# Changing a nanobody against an archaeal SWIM-type domain

A tyrosine sits among acidic side chains on the β-strands of the target, a SWIM-type domain-containing protein from a Candidatus Aenigmatarchaeota archaeon. The binder is a nanobody, numbered sequentially along its chain rather than by an antibody scheme.

Target sequence: MLREINLKYNSRIMEKLSVEIVQKGKLLVELGKVSKDLDTEKRVYFSVEGEEEEHSVIFEKGNKEWKCDCKYNSLHNRLCSHIYACMLKEKLI

Starting nanobody: QVQLQESGGGLVQAGESLRLSCAASGGSFSNYNMGWFRQAPGKEREFVASIRWNGGTAYAMDFVKGRFTISRDNSKNTLYLQMNSLKPEDTAVYYCAARDKRRTIHSEGKVDYWGQGTQVTVSS

Co-folded model of the target and the binder:
């Protein structure tokens, strides 16, 4: 089942999210695997613990875009569970 | 334990280019995510750019985006920073940084190994 989410902080990503991505993102927050490492004038940097490695998640404040270094996002520009977890932790969704 | 040595700094005119190198020894270079930081006089050390251990994903801060390019050559155990269109505000000591490949490297508090730094001075 796909869940459509209107993300006010990412004007370029309007997509239906799989239940798996939503559930994984919620679990990452619940297990304390999301940290905000650096909050600058133009960007916020997060680290998200994955199974094998941490992933970098970046929020660009100017254009309100989220990016992650995982393959799902970096190669295909899709909203990953790591980005979703950061949005949840920041109470944006 | 890895040891890092920067080189390639110097004095240049605004608008010119420099390429910094960071040679790694004492460990397997491919086990590290790498980054560049800089510290201007009287300022705190700040993140400039990072690149993953396998060369896949690289990030650079907005103040250098489009002008600086981070890259690595794992066969030569070397990290690079190509700095184009240099400005006087780029004047700083530039530091090479390494962290275990399972960890991110984008803030000073999250660095396992530092180089000694190389001075870059950009005159107007």
């Amino acid at each position: 089942m796909l869940r459509e989410i209107n993300l006010k902080y990412n004007s370029r990503i309007m997509e239906k999210l799989s239940v798996e991505i939503v559930q994984k993102g919620k679990l990452l927050v619940e297990l304390g695997k999301v940290s905000k490492d650096l909050d600058t004038e133009k960007r916020v940097y997060f680290s998200v613990e994955g199974e094998e490695e941490e992933h970098s998640v970046i929020f660009e404040k100017g254009n309100k875009e989220w990016k992650c270094d995982c393959k799902y996002n970096s190669l295909h520009n899709r909203l990953c569970s790591h980005i979703y977890a950061c949005m949840l932790k920041e109470k944006l969704i | 334990q890895v040891q890092l040595q920067e080189s390639g700094g110097g004095l240049v005119q605004a608008g010119e280019s420099l390429r910094l190198s960071c040679a790694a020894s004492g460990g397997s270079f491919s086990n590290y995510n790498m980054g560049w930081f800089r510290q201007a006089p009287g300022k705190e050390r700040e993140f400039v750019a990072s690149i993953r251990w396998n060369g896949g994903t690289a990030y650079a801060m907005d103040f250098v985006k489009g002008r600086f390019t981070i890259s690595r050559d794992n066969s030569k155990n070397t990290l690079y920073l190509q700095m184009n269109s240099l400005k006087p505000e780029d004047t700083a000591v530039y530091y090479c940084a390494a962290r275990d490949k399972r960890r991110t490297i984008h803030s000073e508090g999250k660095v396992d190994y530092w180089g000694q730094g190389t001075q870059v001075t950009v005159s107007s």

All structures and outcomes come from computational prediction, not measurement. Each trial alters the best design so far, called the reference, and is compared with it.

## Trial 1: T104R

The binder's Thr104, in CDR3, rests against target Glu54, His55 and Ser56, hydrogen-bonding to Ser47 and, through backbone, to Glu54. Given T104R, the variant is expected to bind less well than the reference. No reliable pose emerges, perhaps because arginine is too long for a spot so close to the strand.

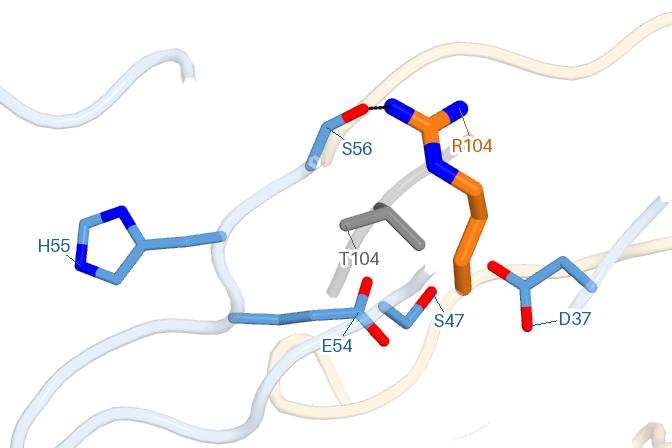
T104R near target Ser47, Glu54, His55 and Ser56, with the old side chain gray, the new one orange and target residues blue. The close-ups each come from a single predicted structure, whose polar contacts are dashed; only those that persist from model to model count as bonds in the text.

## Trial 2: R99L

Arg99 in CDR3 forms a salt bridge with target Glu54. The R99L change seems to hurt predicted binding. The nanobody has no dependable placement, plausibly because leucine cannot pair with the carboxylate.

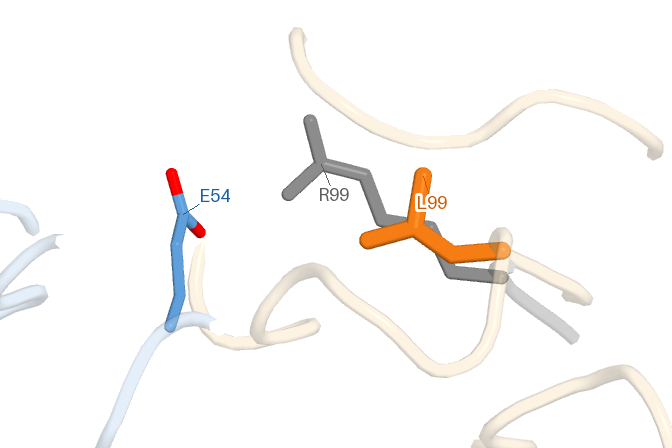
R99L beside target Glu54.

## Trial 3: T57S/R102G/T104M

CDR2's Thr57 touches target Asp69. In CDR3, Arg102 meets target Glu53 and bonds backbone to backbone with Glu54, while Thr104 lies along the same stretch. All told, the variant is predicted to bind more weakly. Its pose is uncertain; methionine may crowd position 104, but the three effects cannot be separated.

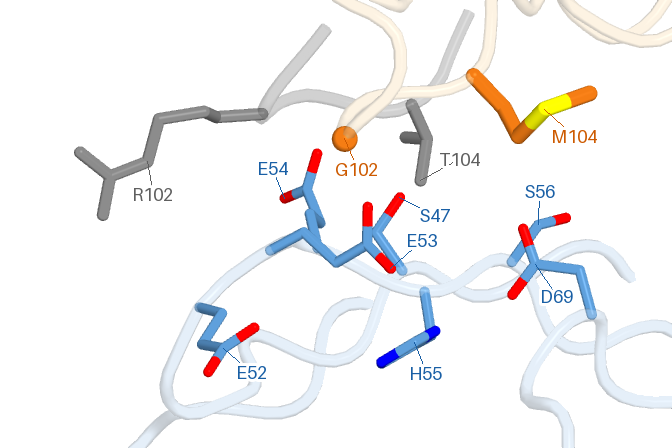
R102G and T104M near target Glu53, Glu54, His55 and Ser56.

## Trial 4: W53L/Y59H/H106F

In CDR2, Trp53 grazes target Glu53, while Tyr59 contacts target Ile58 and Asp69, hydrogen-bonding to the latter's backbone. CDR3's His106 lies against target Asp37, Tyr45 and Ser56. With these changes, the modelled complex seems more loosely bound. No convincing pose remains, and any of the three could be responsible.

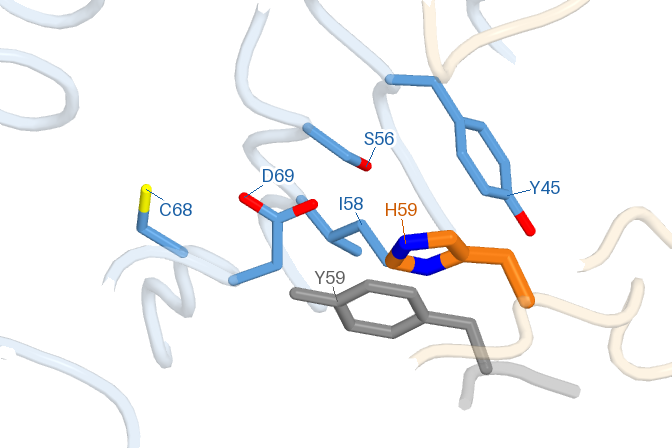
Y59H near target Ile58 and Asp69.

## Trial 5: R102H

The binder's Arg102 touches target Glu53 and shares a backbone hydrogen bond with Glu54. Given R102H, the variant is expected to roughly equal the reference. Histidine loses the Glu53 contact but keeps the bond, suggesting that the main chain does the work here. Arginine stays.

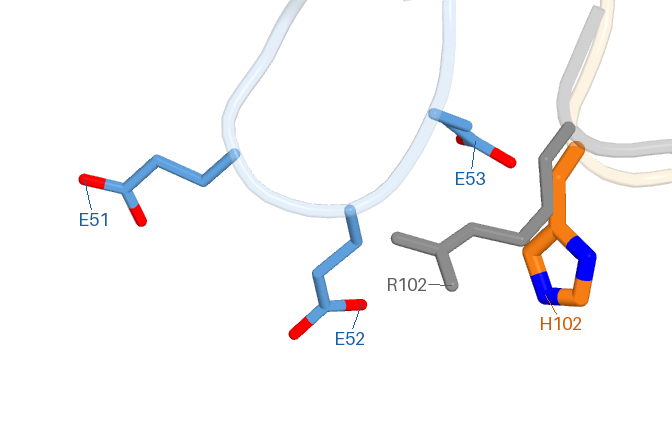
R102H near target Glu51, Glu52 and Glu53.

## Trial 6: F29L

Phe29, in CDR1, has no lasting contact with the target. The F29L change seems to do little to predicted binding and is not kept. Leucine also stays clear of the interface, which probably explains the result.

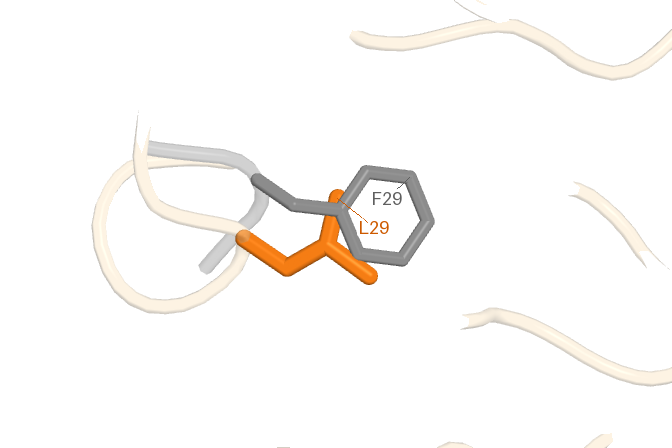
F29L, with no target residue close enough to draw.

## Trial 7: R102K

This change keeps the positive charge of binder Arg102, which lies against target Glu53 and Glu54. All told, the R102K variant is predicted to bind much like the reference, which stands. Lysine retains only the backbone bond to Glu54, again implying that the side chain matters little.

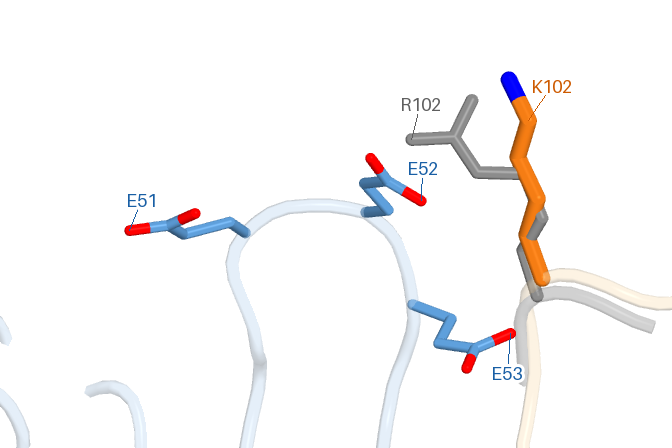
R102K near target Glu51, Glu52 and Glu53.

## Trial 8: S107F

Ser107 in CDR3 makes no consistent target contact. With S107F, the modelled complex seems more loosely bound. No trustworthy pose is found. The contacts offer no explanation, though a bulky ring might disturb the loop.

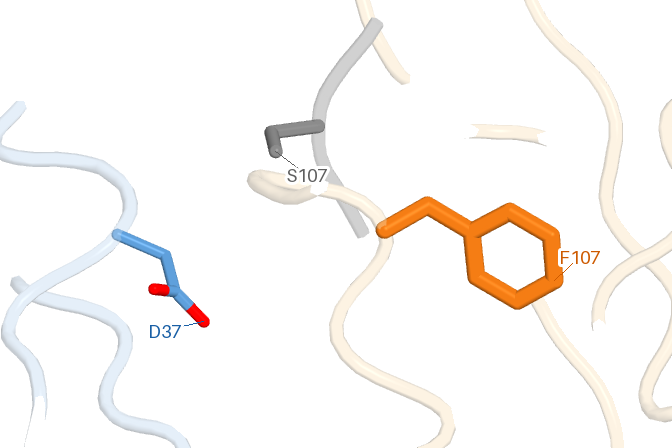
S107F near target Asp37, with the variant laid onto the earlier pose.

## Trial 9: T104A

This change removes the hydroxyl of binder Thr104, which hydrogen-bonds to target Ser47. Given T104A, the variant is expected to surpass the reference, and it takes over that role.

Alanine gives up the Ser47 bond but keeps the backbone bond to target Glu54 and the packing on Glu54, His55 and Ser56. Framework Phe47 moves from target Tyr45 to Ile58, while binder Met61 leaves Tyr45 and His106 stops packing on Asp37. A smaller side chain may let the loop settle more comfortably against the strand.

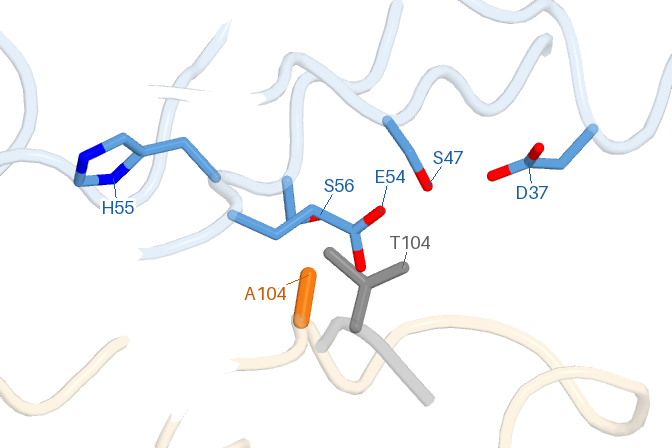
T104A near target Ser47, Glu54, His55 and Ser56.

## Trial 10: R102N

The binder's Arg102 now holds only its backbone bond to target Glu54. The R102N change seems to leave predicted binding about the same and is not adopted. Asparagine preserves the bond, as histidine and lysine did, so charge appears dispensable here.

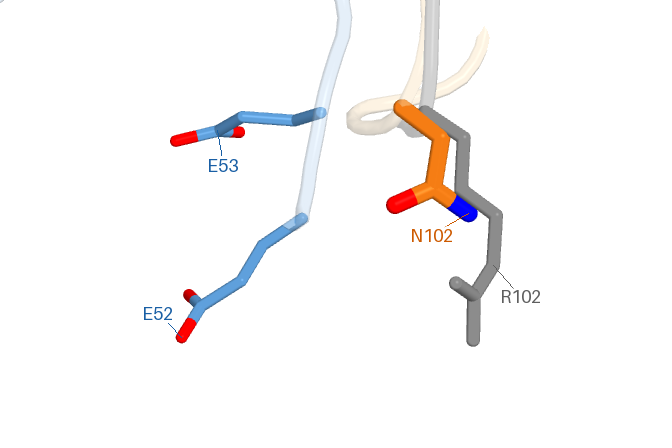
R102N near target Glu52 and Glu53.

## Trial 11: A58I/S107P/G109R

Ala58 in CDR2 and Gly109 in CDR3 have no steady partners, while Ser107 now touches target Tyr45. All told, the variant is predicted to bind far more strongly and becomes the reference.

The pose shifts. The binder's new Ile58 packs across target Ser56, Val57, Ile58, Lys67, Cys68 and Asp69, and Pro107 keeps the Tyr45 contact. Arg109 forms salt bridges with target Asp37 and Glu54 and a hydrogen bond to Ser47. Added nonpolar packing, charge pairing and a stiffer loop could all contribute, but their shares are unknown.

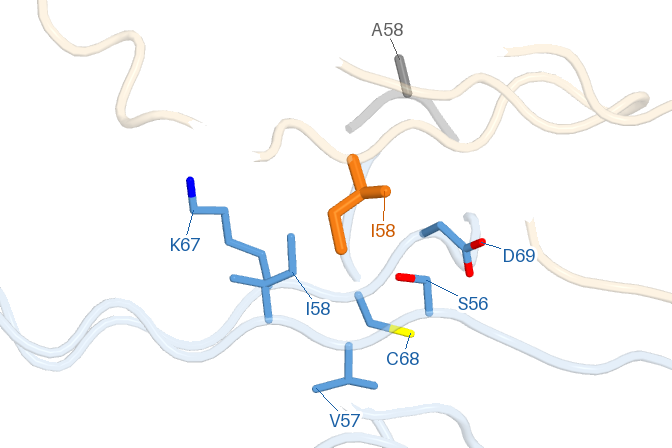
A58I near target Val57, Ile58, Lys67 and Cys68, with the old binder laid onto the new pose.

## Trial 12: G56T

Gly56 in CDR2 brushes target Asp69, Lys71 and Ser74. With G56T, the modelled complex seems far more loosely bound. It has no reliable pose, suggesting that this turn needs glycine's small size or backbone freedom.

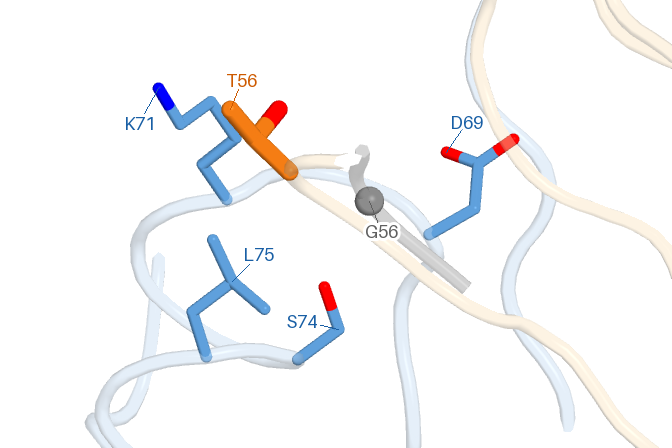
G56T near target Asp69, Lys71, Ser74 and Leu75, with the variant laid onto the earlier pose.

## Trial 13: E108G

CDR3's Glu108 presses against target Asp37 and Leu38. Given E108G, the variant is expected to outdo the reference, and it is carried forward. Glycine only skims those residues, while binder Arg109 gains packing on target Asp37 and His106 on Ser47. Removing a negative charge beside Asp37 probably relieves repulsion.

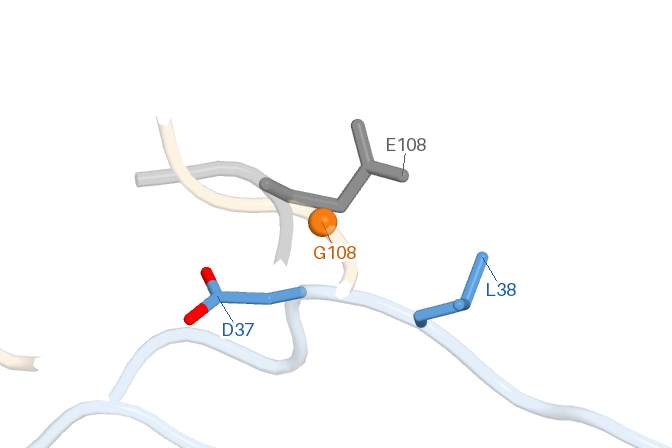
E108G beside target Asp37 and Leu38.

## Trial 14: A104G

The binder's Ala104 packs on target Glu54 and Ser56 and has a backbone bond to Glu54. The A104G change seems to make little predicted difference, so alanine stays. Glycine loses the packing but retains the bond, and neighbouring Ile105 gains a backbone bond to target Ser56. Smallness appears to matter more than the methyl group.

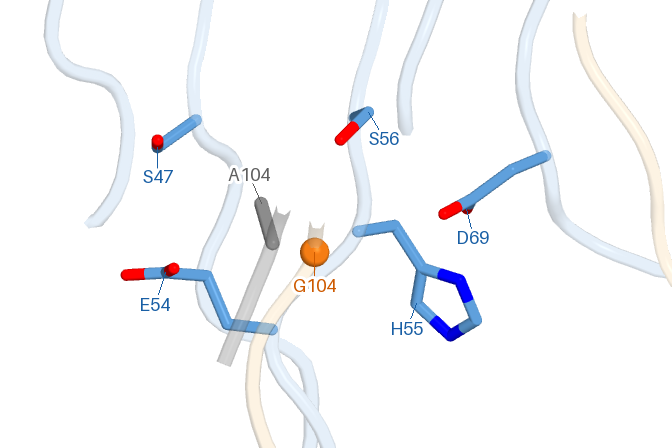
A104G near target Glu54, His55 and Ser56.

## Trial 15: H106P/G108I/R109P

In CDR3, His106 hydrogen-bonds to target Asp37, Ser47 and Ser56 and packs on Tyr45. Gly108 lies near target Leu38, and Arg109 bridges Asp37 and Glu54. All told, the variant is predicted to bind far more weakly.

The pose moves. Ile108 packs on target Leu38, but Pro106 hardly reaches the target and Pro109 makes no steady contact. Losing the polar network is a likely cause, though no single change can be blamed.

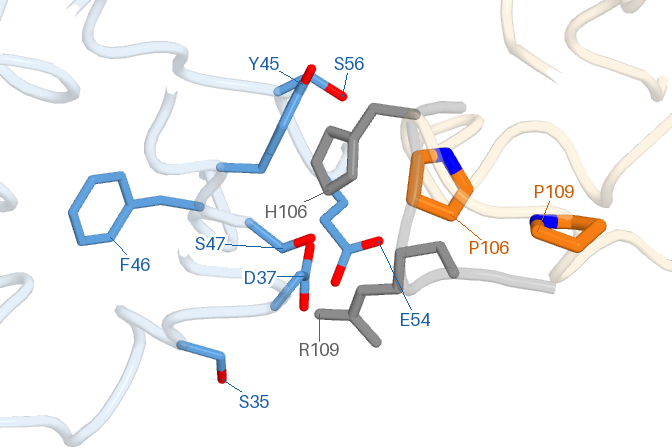
H106P and R109P near target Asp37, Tyr45, Ser47, Glu54 and Ser56.

## Trial 16: R109Y

The binder's Arg109 pairs with target Asp37 and Glu54 and hydrogen-bonds to Ser47. With R109Y, the modelled complex seems much more loosely bound. Tyrosine rests on target Leu38 instead and makes none of those bonds. This single change points to arginine's charge and reach as central to the interface.

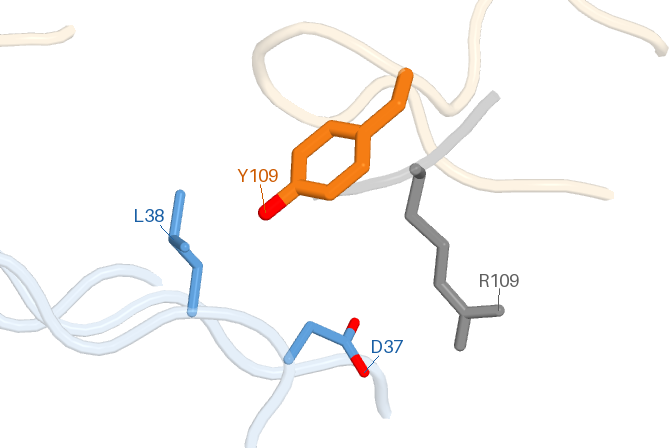
R109Y near target Asp37 and Leu38, with the old binder laid onto the new pose.

## Trial 17: N54Y/G56L/T57I

In CDR2, Asn54 touches target Lys71, Gly56 sits close by, and Thr57 has a backbone hydrogen bond with target Ser74. Given these changes, the variant is expected to fall far short of the reference.

The new side chains reach target Lys71, and Leu56 and Ile57 also meet Leu75. However, the Ser74 bond disappears and binder Trp53 leaves target Glu53. Replacing Gly56 may be enough, as trial 12 suggests, but it is not isolated here.

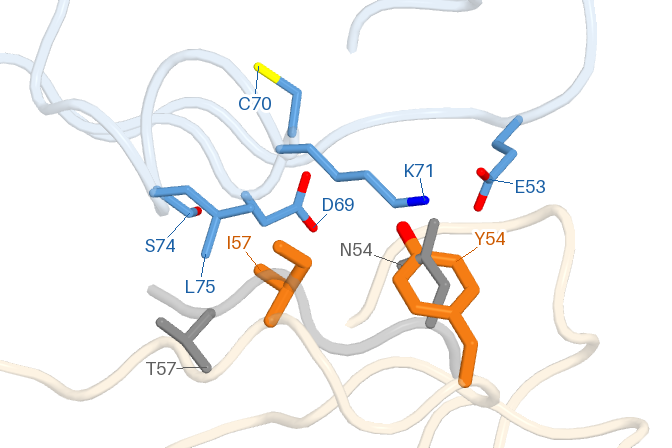
N54Y and T57I near target Lys71, Ser74 and Leu75.

## Trial 18: W53K/N54Q/I58M

In CDR2, Trp53 packs on and hydrogen-bonds to target Glu53, Asn54 touches Lys71, and Ile58 spans target Val57, Ile58 and Lys67 through Asp69. The combined change seems to hurt predicted binding greatly. Lys53 and Gln54 find no steady partners, and Met58 retains only target Asp69. The loop probably loses its close fit, although the changes cannot be judged individually.

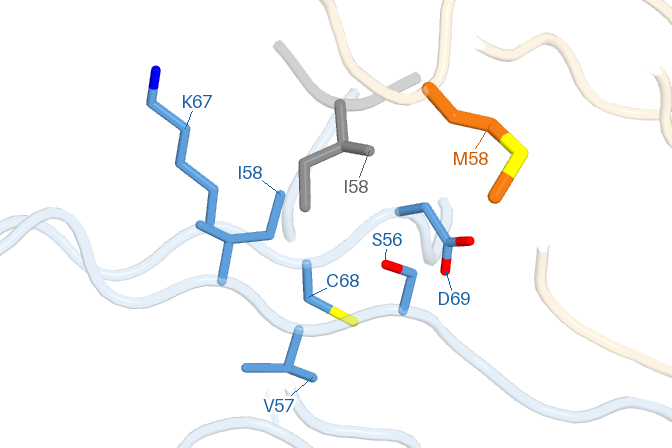
I58M near target Val57, Ile58, Lys67, Cys68 and Asp69.

## The design carrying A58I/T104A/S107P/E108G/G109R

The best design is the reference from trial 13. It has a confidently modelled interface and is predicted to bind far better than the starting nanobody.

Final sequence: QVQLQESGGGLVQAGESLRLSCAASGGSFSNYNMGWFRQAPGKEREFVASIRWNGGTIYAMDFVKGRFTISRDNSKNTLYLQMNSLKPEDTAVYYCAARDKRRAIHPGRKVDYWGQGTQVTVSS

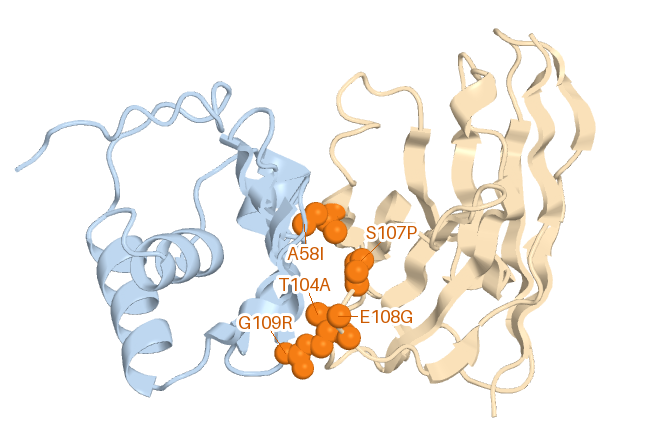
The final complex, with the target pale blue, the binder pale orange and the changed side chains as orange spheres.

## What the target wants

In CDR3, the predictions favor arginine at 109, joining target Asp37, Glu54 and Ser47. Beside it, His106 supplies hydrogen bonds and shares target Tyr45 with Pro107, though neither was tested alone. Positions 102 and 104 bond to target Glu54 through the backbone: 102 accepts several polar side chains, while 104 does best with alanine or glycine.

In CDR2, the favored design lays Ile58 across the target's strands and keeps glycine at 56. Arg52 pairs with target Glu53 and Asp69, and Trp53 also engages Glu53.

The predictions argue against bulk at binder positions 56, 104 and 107, an acidic residue at 108 beside target Asp37, and trading the arginines at 99 or 109 for uncharged, greasy side chains.